A surface crowded with carboxylates poses an awkward problem for an antibody, because every charged group it covers loses water and needs a suitable partner in return. This site, on an HTH cro/C1-type domain-containing protein from an unclassified Rauchvirus, mixes such acids with basic residues, an exposed tyrosine and some greasy surface. All structures and binding changes here come from a model, and experiments might tell a different story.

The target sequence: MNGLTVIRERMRLTPKQLAYELDVDVETVRNQERASSPRKIYLLAAQRLEDQRADEDKRTLNELRSVIKRVADLAEKGVML

The starting Fv, numbered sequentially along each chain: VH: EVQLQQSGAELVKPGASVKISCKASGYTDERLPMNWVKQSRGKSLEWIGYIRPSTDIKNYNQRFKGKATLTVDKSSSTAYIQLNSLTSEDSAVYYCARTGRPFTMGLAYWGQGTSVTVSS VL: DIVMTQTTSSLSASLGDRVTISCRASQDIENDLNWYQQKPDGTVKLLLYYASNLESGVPSRFSGSGSGTDYSLTISNLEPEDIATYYCQQQDSRTSTFGGGTKLEIK

A model of the two together, with the target as the first chain:
Amino acid sequence: MNGLTVIRERMRLTPKQLAYELDVDVETVRNQERASSPRKIYLLAAQRLEDQRADEDKRTLNELRSVIKRVADLAEKGVML
Amino acid sequence: EVQLQQSGAELVKPGASVKISCKASGYTDERLPMNWVKQSRGKSLEWIGYIRPSTDIKNYNQRFKGKATLTVDKSSSTAYIQLNSLTSEDSAVYYCARTGRPFTMGLAYWGQGTSVTVSS
Amino acid sequence: DIVMTQTTSSLSASLGDRVTISCRASQDIENDLNWYQQKPDGTVKLLLYYASNLESGVPSRFSGSGSGTDYSLTISNLEPEDIATYYCQQQDSRTSTFGGGTKLEIK
């Protein structure tokens, strides 16, 4: 399984969904996945997309942690709960 | 919450140009494409194109190439559509619409629409 | 270009009914199909994405089904606020197409 396919499937994207995120035709992605070695620019672009998704998940989790702490602080002071 | 606020109605003469703005507020993500949609009176929605702010890549419906120009000002989170060489066939409501999250294709957020009337 | 066909342009039904709206693509679109509701005032709202995923805040009486070229939107227990025009939309990697719309009226 070539490296582009591995990254795409790890993100649970179809070839068309990856092409949409990269602003390319779906056949471009399919051709790169059929090749013995995909061009490095597509591997880097796919990896960048995966890294951005991970950063967003971390940010969302940090925001939730902050809200939970604020609620707990207010409850400790007897203000709201 | 995300809101898309469009500029006001336009009454213009044939042959003129118009530029419609769409300002995004709330969660803004430059990777999410801003789409534009036309609806003539009593007709269906017709996709014009999108622009992805992070890359400035534009993709157009072939029917609107040369008619519409999509741009974005990232510093103000405002997208624009410019319509050139206006005719009565360009009279319509124009919507901006954006996907909601990376890796989803549904247009989760819509502007209120901007009416363009081309009259002689 | 991929052509999206909603054969029924208008549909009349009674409150409480179960209504199915069809959408057919000219080629396999791999479930990259969205459904929208447009109210009479022009307001547009995403109902379903990727054929069957319910958008946040949309009532569970809306559901989607289909695959390949044939897709459906189902509204169970029809309510007065469901008076609207319903559009399907396919998303290809760089371009998109809407169906012609189905106007739902409640008799």

The first variant combines heavy-chain Y50->L, heavy-chain F103->V and light-chain R94->I. Y50 hydrogen-bonds to target D23, F103 rests against target L13, E21, L49 and R53, and R94 forms a salt bridge with target D25. Predicted affinity decreases sharply, and the starting Fv remains the working design. No reliable pose emerges. Losing polar partners and an aromatic ring together is probably costly, but the blame cannot be divided.

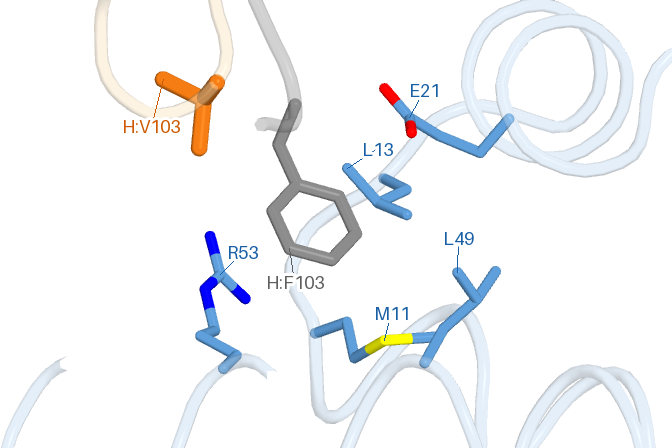
Heavy-chain F103->V, laid onto the earlier pose near target L13, E21, L49 and R53, with the old side chain gray, the new one orange and the target blue. Here and below, any dashes link polar atoms that lie close in one sampled model; the discussion ignores those that don't recur across predictions.

Heavy-chain F103->E alters only that ring, which lies in CDR-H3 against target L13, E21, L49 and R53. Computed binding goes down, and the edit is dropped. The model cannot place the complex with confidence. A carboxylate is plausibly a poor neighbor for leucines and E21, even with R53 nearby.

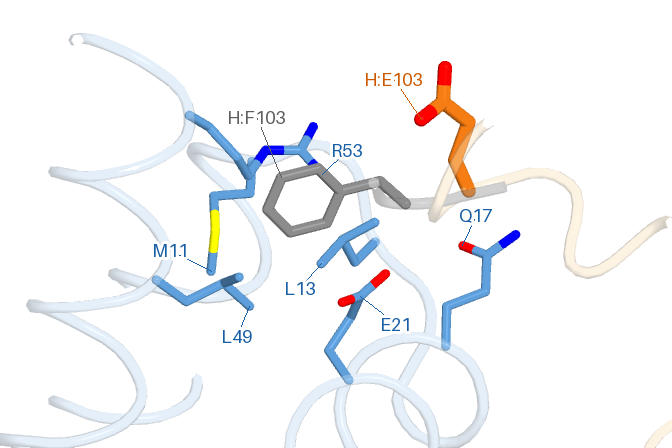
Heavy-chain F103->E beside target L13, E21, L49 and R53.

Heavy-chain M105->G removes a CDR-H3 side chain that lies across target Q17 and Y20. Predicted affinity decreases, so methionine stays. The pose becomes uncertain, perhaps because glycine both uncovers the tyrosine and loosens the loop.

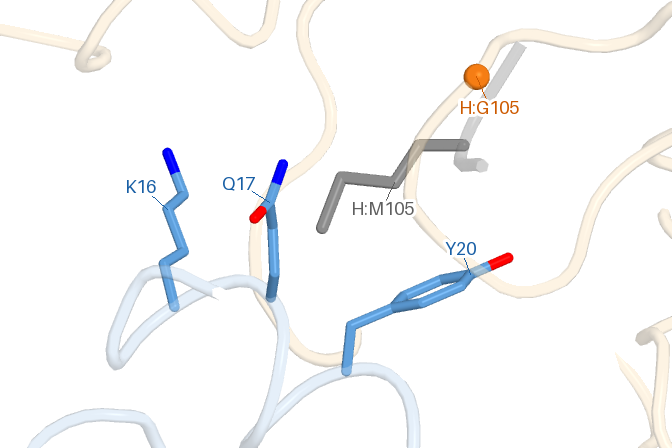
Heavy-chain M105->G with target Q17 and Y20.

Light-chain Q91->T changes another neighbor of target Y20, this one in CDR-L3. Computed binding goes down and glutamine is retained. There is no dependable structure to inspect, but a short, branched threonine may fail to reach the ring.

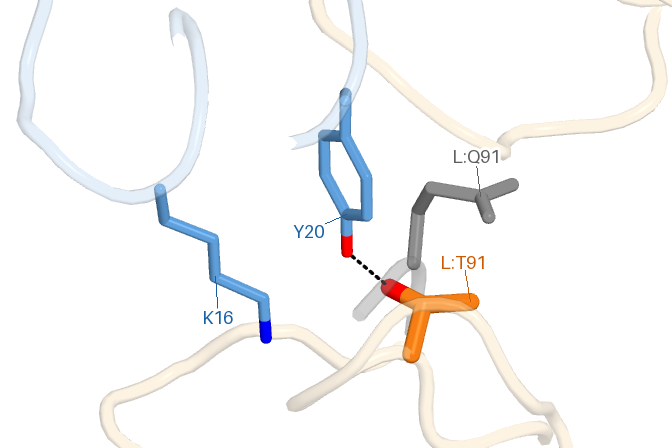
Light-chain Q91->T with target K16 and Y20.

Next come heavy-chain D29->S, heavy-chain I57->V and light-chain R94->K together. D29 sits near the like charge of target E56, I57 contacts target D23, and R94 runs along target D23 and V24 to pair with D25. Predicted affinity increases, and this becomes the working design. S29 now hydrogen-bonds to E56, V57 still meets D23, and K94 preserves the D25 salt bridge. Heavy-chain R31 also gains a salt bridge to target E21 and contact with L49. Relief of charge repulsion is an appealing explanation, though no edit is tested alone.

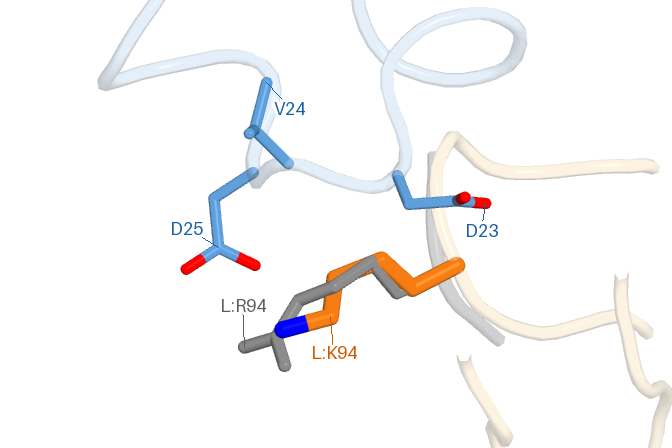
Light-chain R94->K alongside target D23, V24 and D25.

Heavy-chain P33->V replaces a CDR-H1 proline that only grazes target Y20. Computed binding goes down steeply, and the edit is rejected. No convincing pose is found. So light a contact hardly explains the loss, which suggests that proline helps shape the loop.

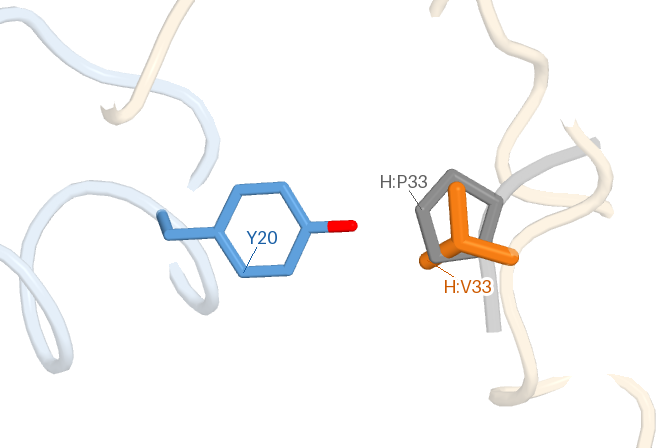
Heavy-chain P33->V near target Y20.

Heavy-chain F103->Y adds a hydroxyl to a ring now nestled among target M11, L13, E21, L49 and R53. Predicted affinity is about unchanged, and the working design keeps phenylalanine. Tyrosine retains only the R53 contact, so the rest of that packing may be worth less than it looks.

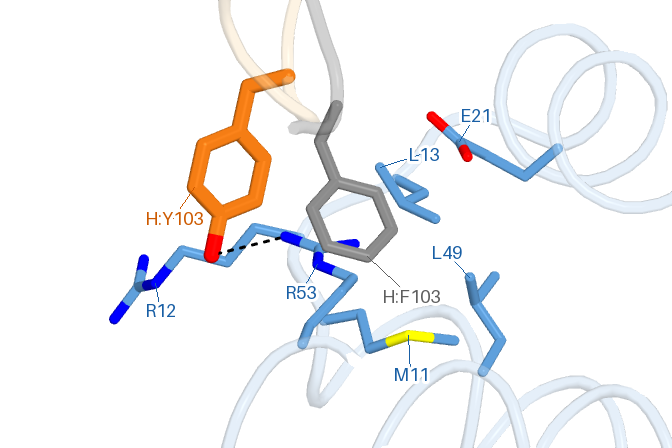
Heavy-chain F103->Y among target M11, L13, E21, L49 and R53.

Another variant makes heavy-chain S29->L, heavy-chain V57->Q and light-chain K94->S, at positions contacting target E56, D23 and D25 respectively. Predicted affinity decreases greatly, and none is kept. The pose is unresolved. Leucine cannot hydrogen-bond through its side chain and serine cannot form a salt bridge, so the acids probably lose partners, but the individual costs are unknown.

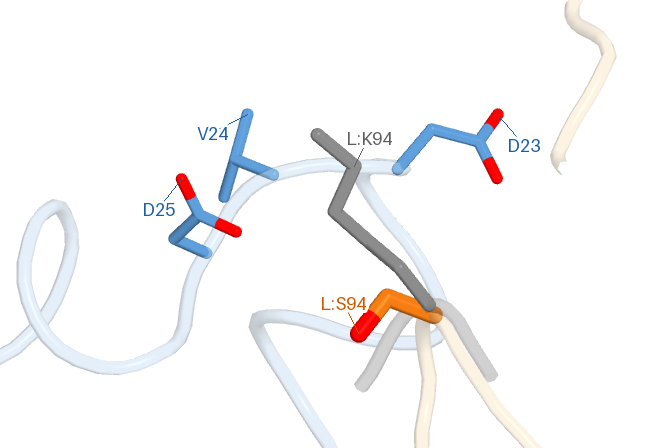
Light-chain K94->S, laid onto the earlier pose by target D23, V24 and D25.

Heavy-chain T99->G strips the side chain from a residue at the base of CDR-H3 that brushes target Y20. Computed binding goes up, and G99 joins the working design. Glycine makes no persistent target contact, while heavy-chain F103 leaves target L13, E21 and L49. The contacts do not explain the gain, although extra room or backbone freedom might let the loop settle differently.

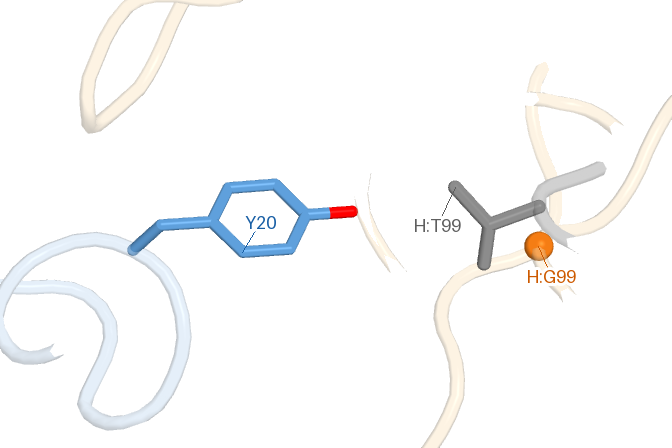
Heavy-chain T99->G near target Y20.

Heavy-chain Y50->N swaps the CDR-H2 tyrosine that hydrogen-bonds to target D23 for a small amide. Predicted affinity decreases by a wide margin, so tyrosine stays. The model offers no trustworthy pose. Asparagine can donate hydrogen bonds but lacks the ring's reach and bulk, a shortcoming shared by the leucine tried earlier.

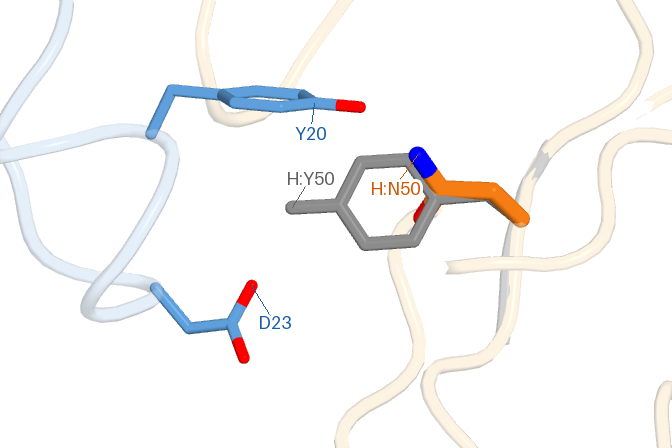
Heavy-chain Y50->N, laid onto the earlier pose with target Y20 and D23.

Heavy-chain Y27->E, heavy-chain R101->D and light-chain Y50->Q arrive as a set. Y27 lies against and hydrogen-bonds to target R59. R101 bridges to target E56 and D57 while sitting near the like charge of R53, and light-chain Y50 skims target T14 and Q17. Computed binding goes down heavily, and the set is discarded. E27 holds no steady contact, D101 sits near E56, and Q50 just grazes Q17. Light-chain contacts with target K16, Q17 and Y20 are lost as others form. The new acid beside E56 is a likely contributor, though it is not isolated.

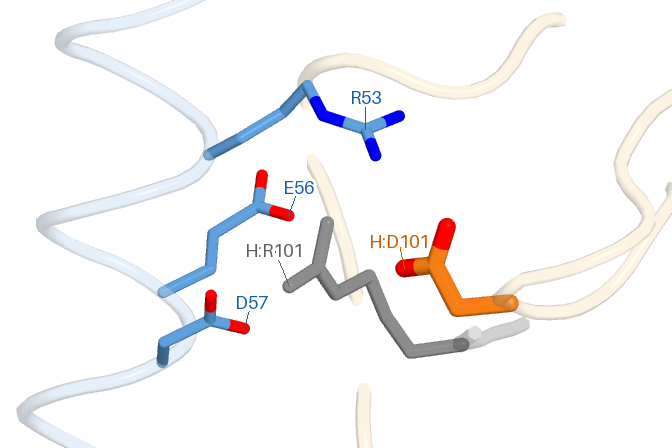
Heavy-chain R101->D with target R53, E56 and D57.

Light-chain Y50->T alone replaces that CDR-L2 ring at the fringe of target T14 and Q17. Predicted affinity decreases, leaving the working design as it is. Threonine has no lasting target contact, and light-chain D32 loses its hydrogen bond to target Q17, so the cost may be indirect.

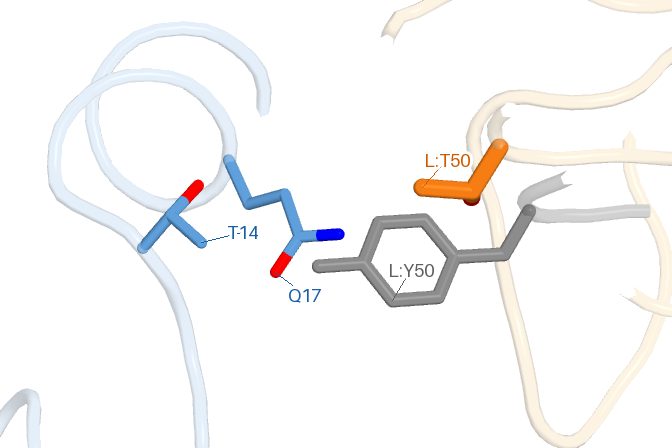
Light-chain Y50->T near target T14 and Q17.

The next variant carries heavy-chain P33->I, light-chain S93->R and light-chain K94->T. P33 brushes target Y20, S93 contacts target A19 and hydrogen-bonds to the V24 backbone, and K94 pairs with target D25. Computed binding goes down a long way, and the edits are dropped. The antibody adopts a different pose, with R93 bridging to target D55, T94 against D55 and I33 grazing target Q52. The new salt bridge apparently cannot make up for abandoning the original fit.

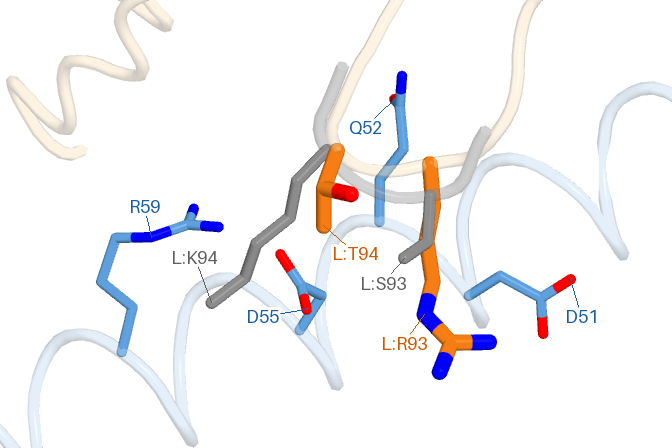
Light-chain S93->R and K94->T, with the old binder laid onto the new pose near target D51 and D55.

Heavy-chain F103->Y returns, now in the G99 background, where phenylalanine only skims target Q17. Predicted affinity increases, and Y103 enters the working design. Tyrosine makes the same glancing contact, so the contacts give no explanation. A hydroxyl may suit a ring that has left the leucines, which would explain why the same edit was neutral before.

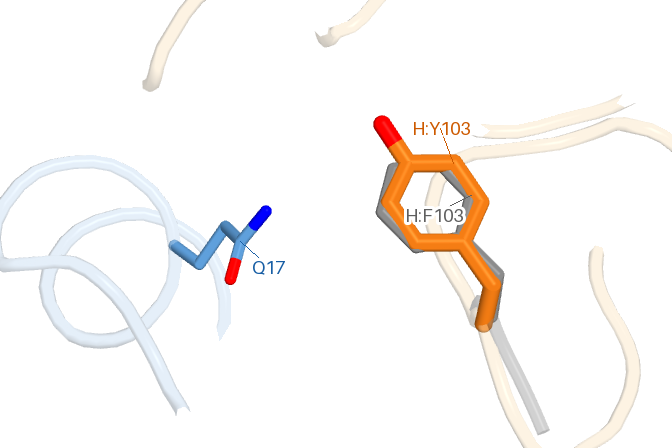
Heavy-chain F103->Y near target Q17.

Heavy-chain R52->Y replaces a CDR-H2 arginine that forms a salt bridge with target D23 and hydrogen-bonds to the target Y20 backbone. Computed binding goes down drastically, and arginine is kept. No credible pose remains. A neutral phenol probably cannot serve both a carboxylate and a backbone carbonyl as guanidinium does.

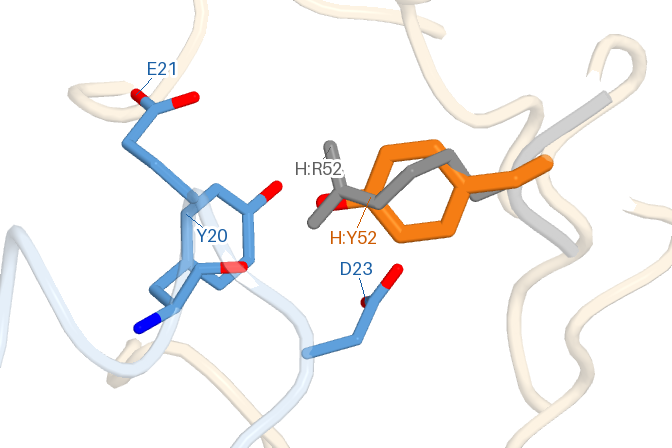
Heavy-chain R52->Y, laid onto the earlier pose with target Y20, E21 and D23.

Heavy-chain R101->L removes the charge that pairs with target E56 and D57 but also presses against target R53. Predicted affinity holds about level, and the edit is not adopted. Leucine rests on E56, while heavy-chain R31 and T104 gain packing with target E56 and E21 respectively. The lost salt bridges may be offset by this packing and by reduced repulsion.

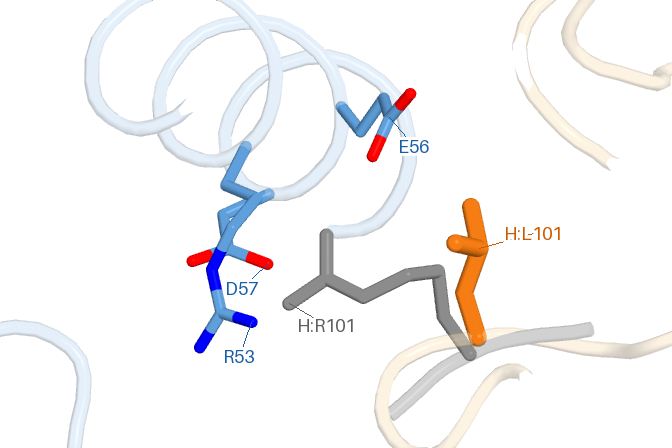
Heavy-chain R101->L with target R53, E56 and D57.

Heavy-chain Y27->E, R31->Y and R101->K are then combined. Y27 lies on target R59, R31 bridges to target E21 and E56 while contacting L49 and Q52, and R101 pairs with target E56 and D57. Predicted affinity decreases severely, so the working design stands. The pose shifts, bringing Y31 to target K58, R59, L61, N62 and R65, while E27 and K101 make no steady contact. Heavy-chain R52 ends up near the like charge of R65. Losing R31's grip on the acids may permit the slide, but Y27->E also appeared in an earlier unfavorable set.

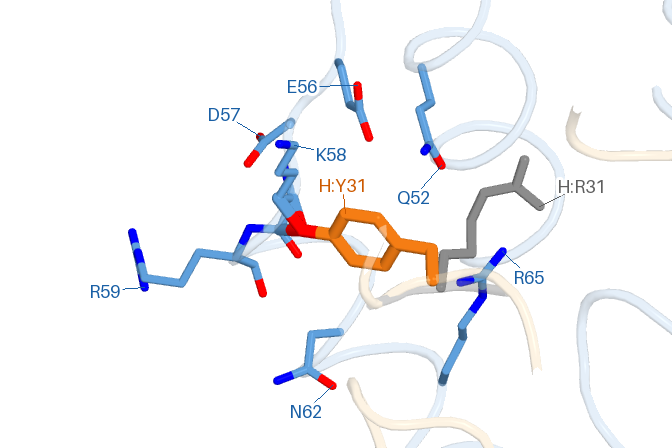
Heavy-chain R31->Y, with the old binder laid onto the new pose near target K58, R59, N62 and R65.

Light-chain Y50->S shrinks the residue skimming target T14 and Q17. Computed binding stays much the same, and tyrosine is retained. Serine makes no stable target contact, so the ring seems dispensable here. The earlier threonine penalty could reflect its branching or the different background.

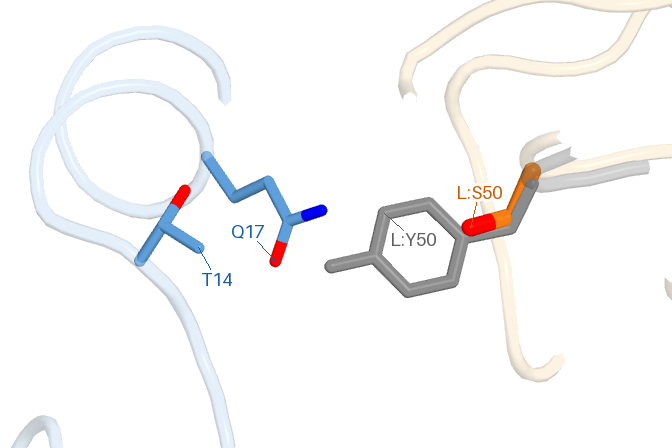
Light-chain Y50->S near target T14 and Q17.

The best design overall carries heavy-chain D29->S, I57->V, T99->G and F103->Y with light-chain R94->K. Its predicted affinity is far above that of the start, and its interface is modelled with confidence.

Its sequence: VH: EVQLQQSGAELVKPGASVKISCKASGYTSERLPMNWVKQSRGKSLEWIGYIRPSTDVKNYNQRFKGKATLTVDKSSSTAYIQLNSLTSEDSAVYYCARGGRPYTMGLAYWGQGTSVTVSS VL: DIVMTQTTSSLSASLGDRVTISCRASQDIENDLNWYQQKPDGTVKLLLYYASNLESGVPSRFSGSGSGTDYSLTISNLEPEDIATYYCQQQDSKTSTFGGGTKLEIK

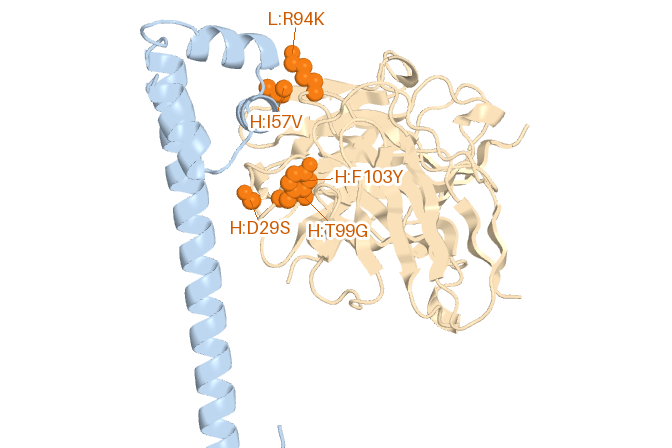
The whole final complex, with the target pale blue, the binder pale orange and the side chains that differ from the start as orange spheres.

The predictions favor a binder that surrounds target Y20 and supplies partners for the nearby acids. Around Y20, they favor an aromatic at heavy-chain 50, proline at heavy-chain 33, and long side chains such as heavy-chain M105 and light-chain Q91. For target D23, heavy-chain R52 has the clearest support. Heavy-chain R31 against target E21 and E56, and a cation at light-chain 94 against target D25, also look useful, though both were changed only in combinations. Light-chain E30 and D32 pair with target R30 and K16 but were never edited.

In CDR-H3, the model prefers heavy-chain G99 with Y103 and tolerates leucine at 101. What it seems to disfavor is placing acids beside target E21 or E56, shortening the long side chains on Y20, and trading the original pose for new contacts farther along the target.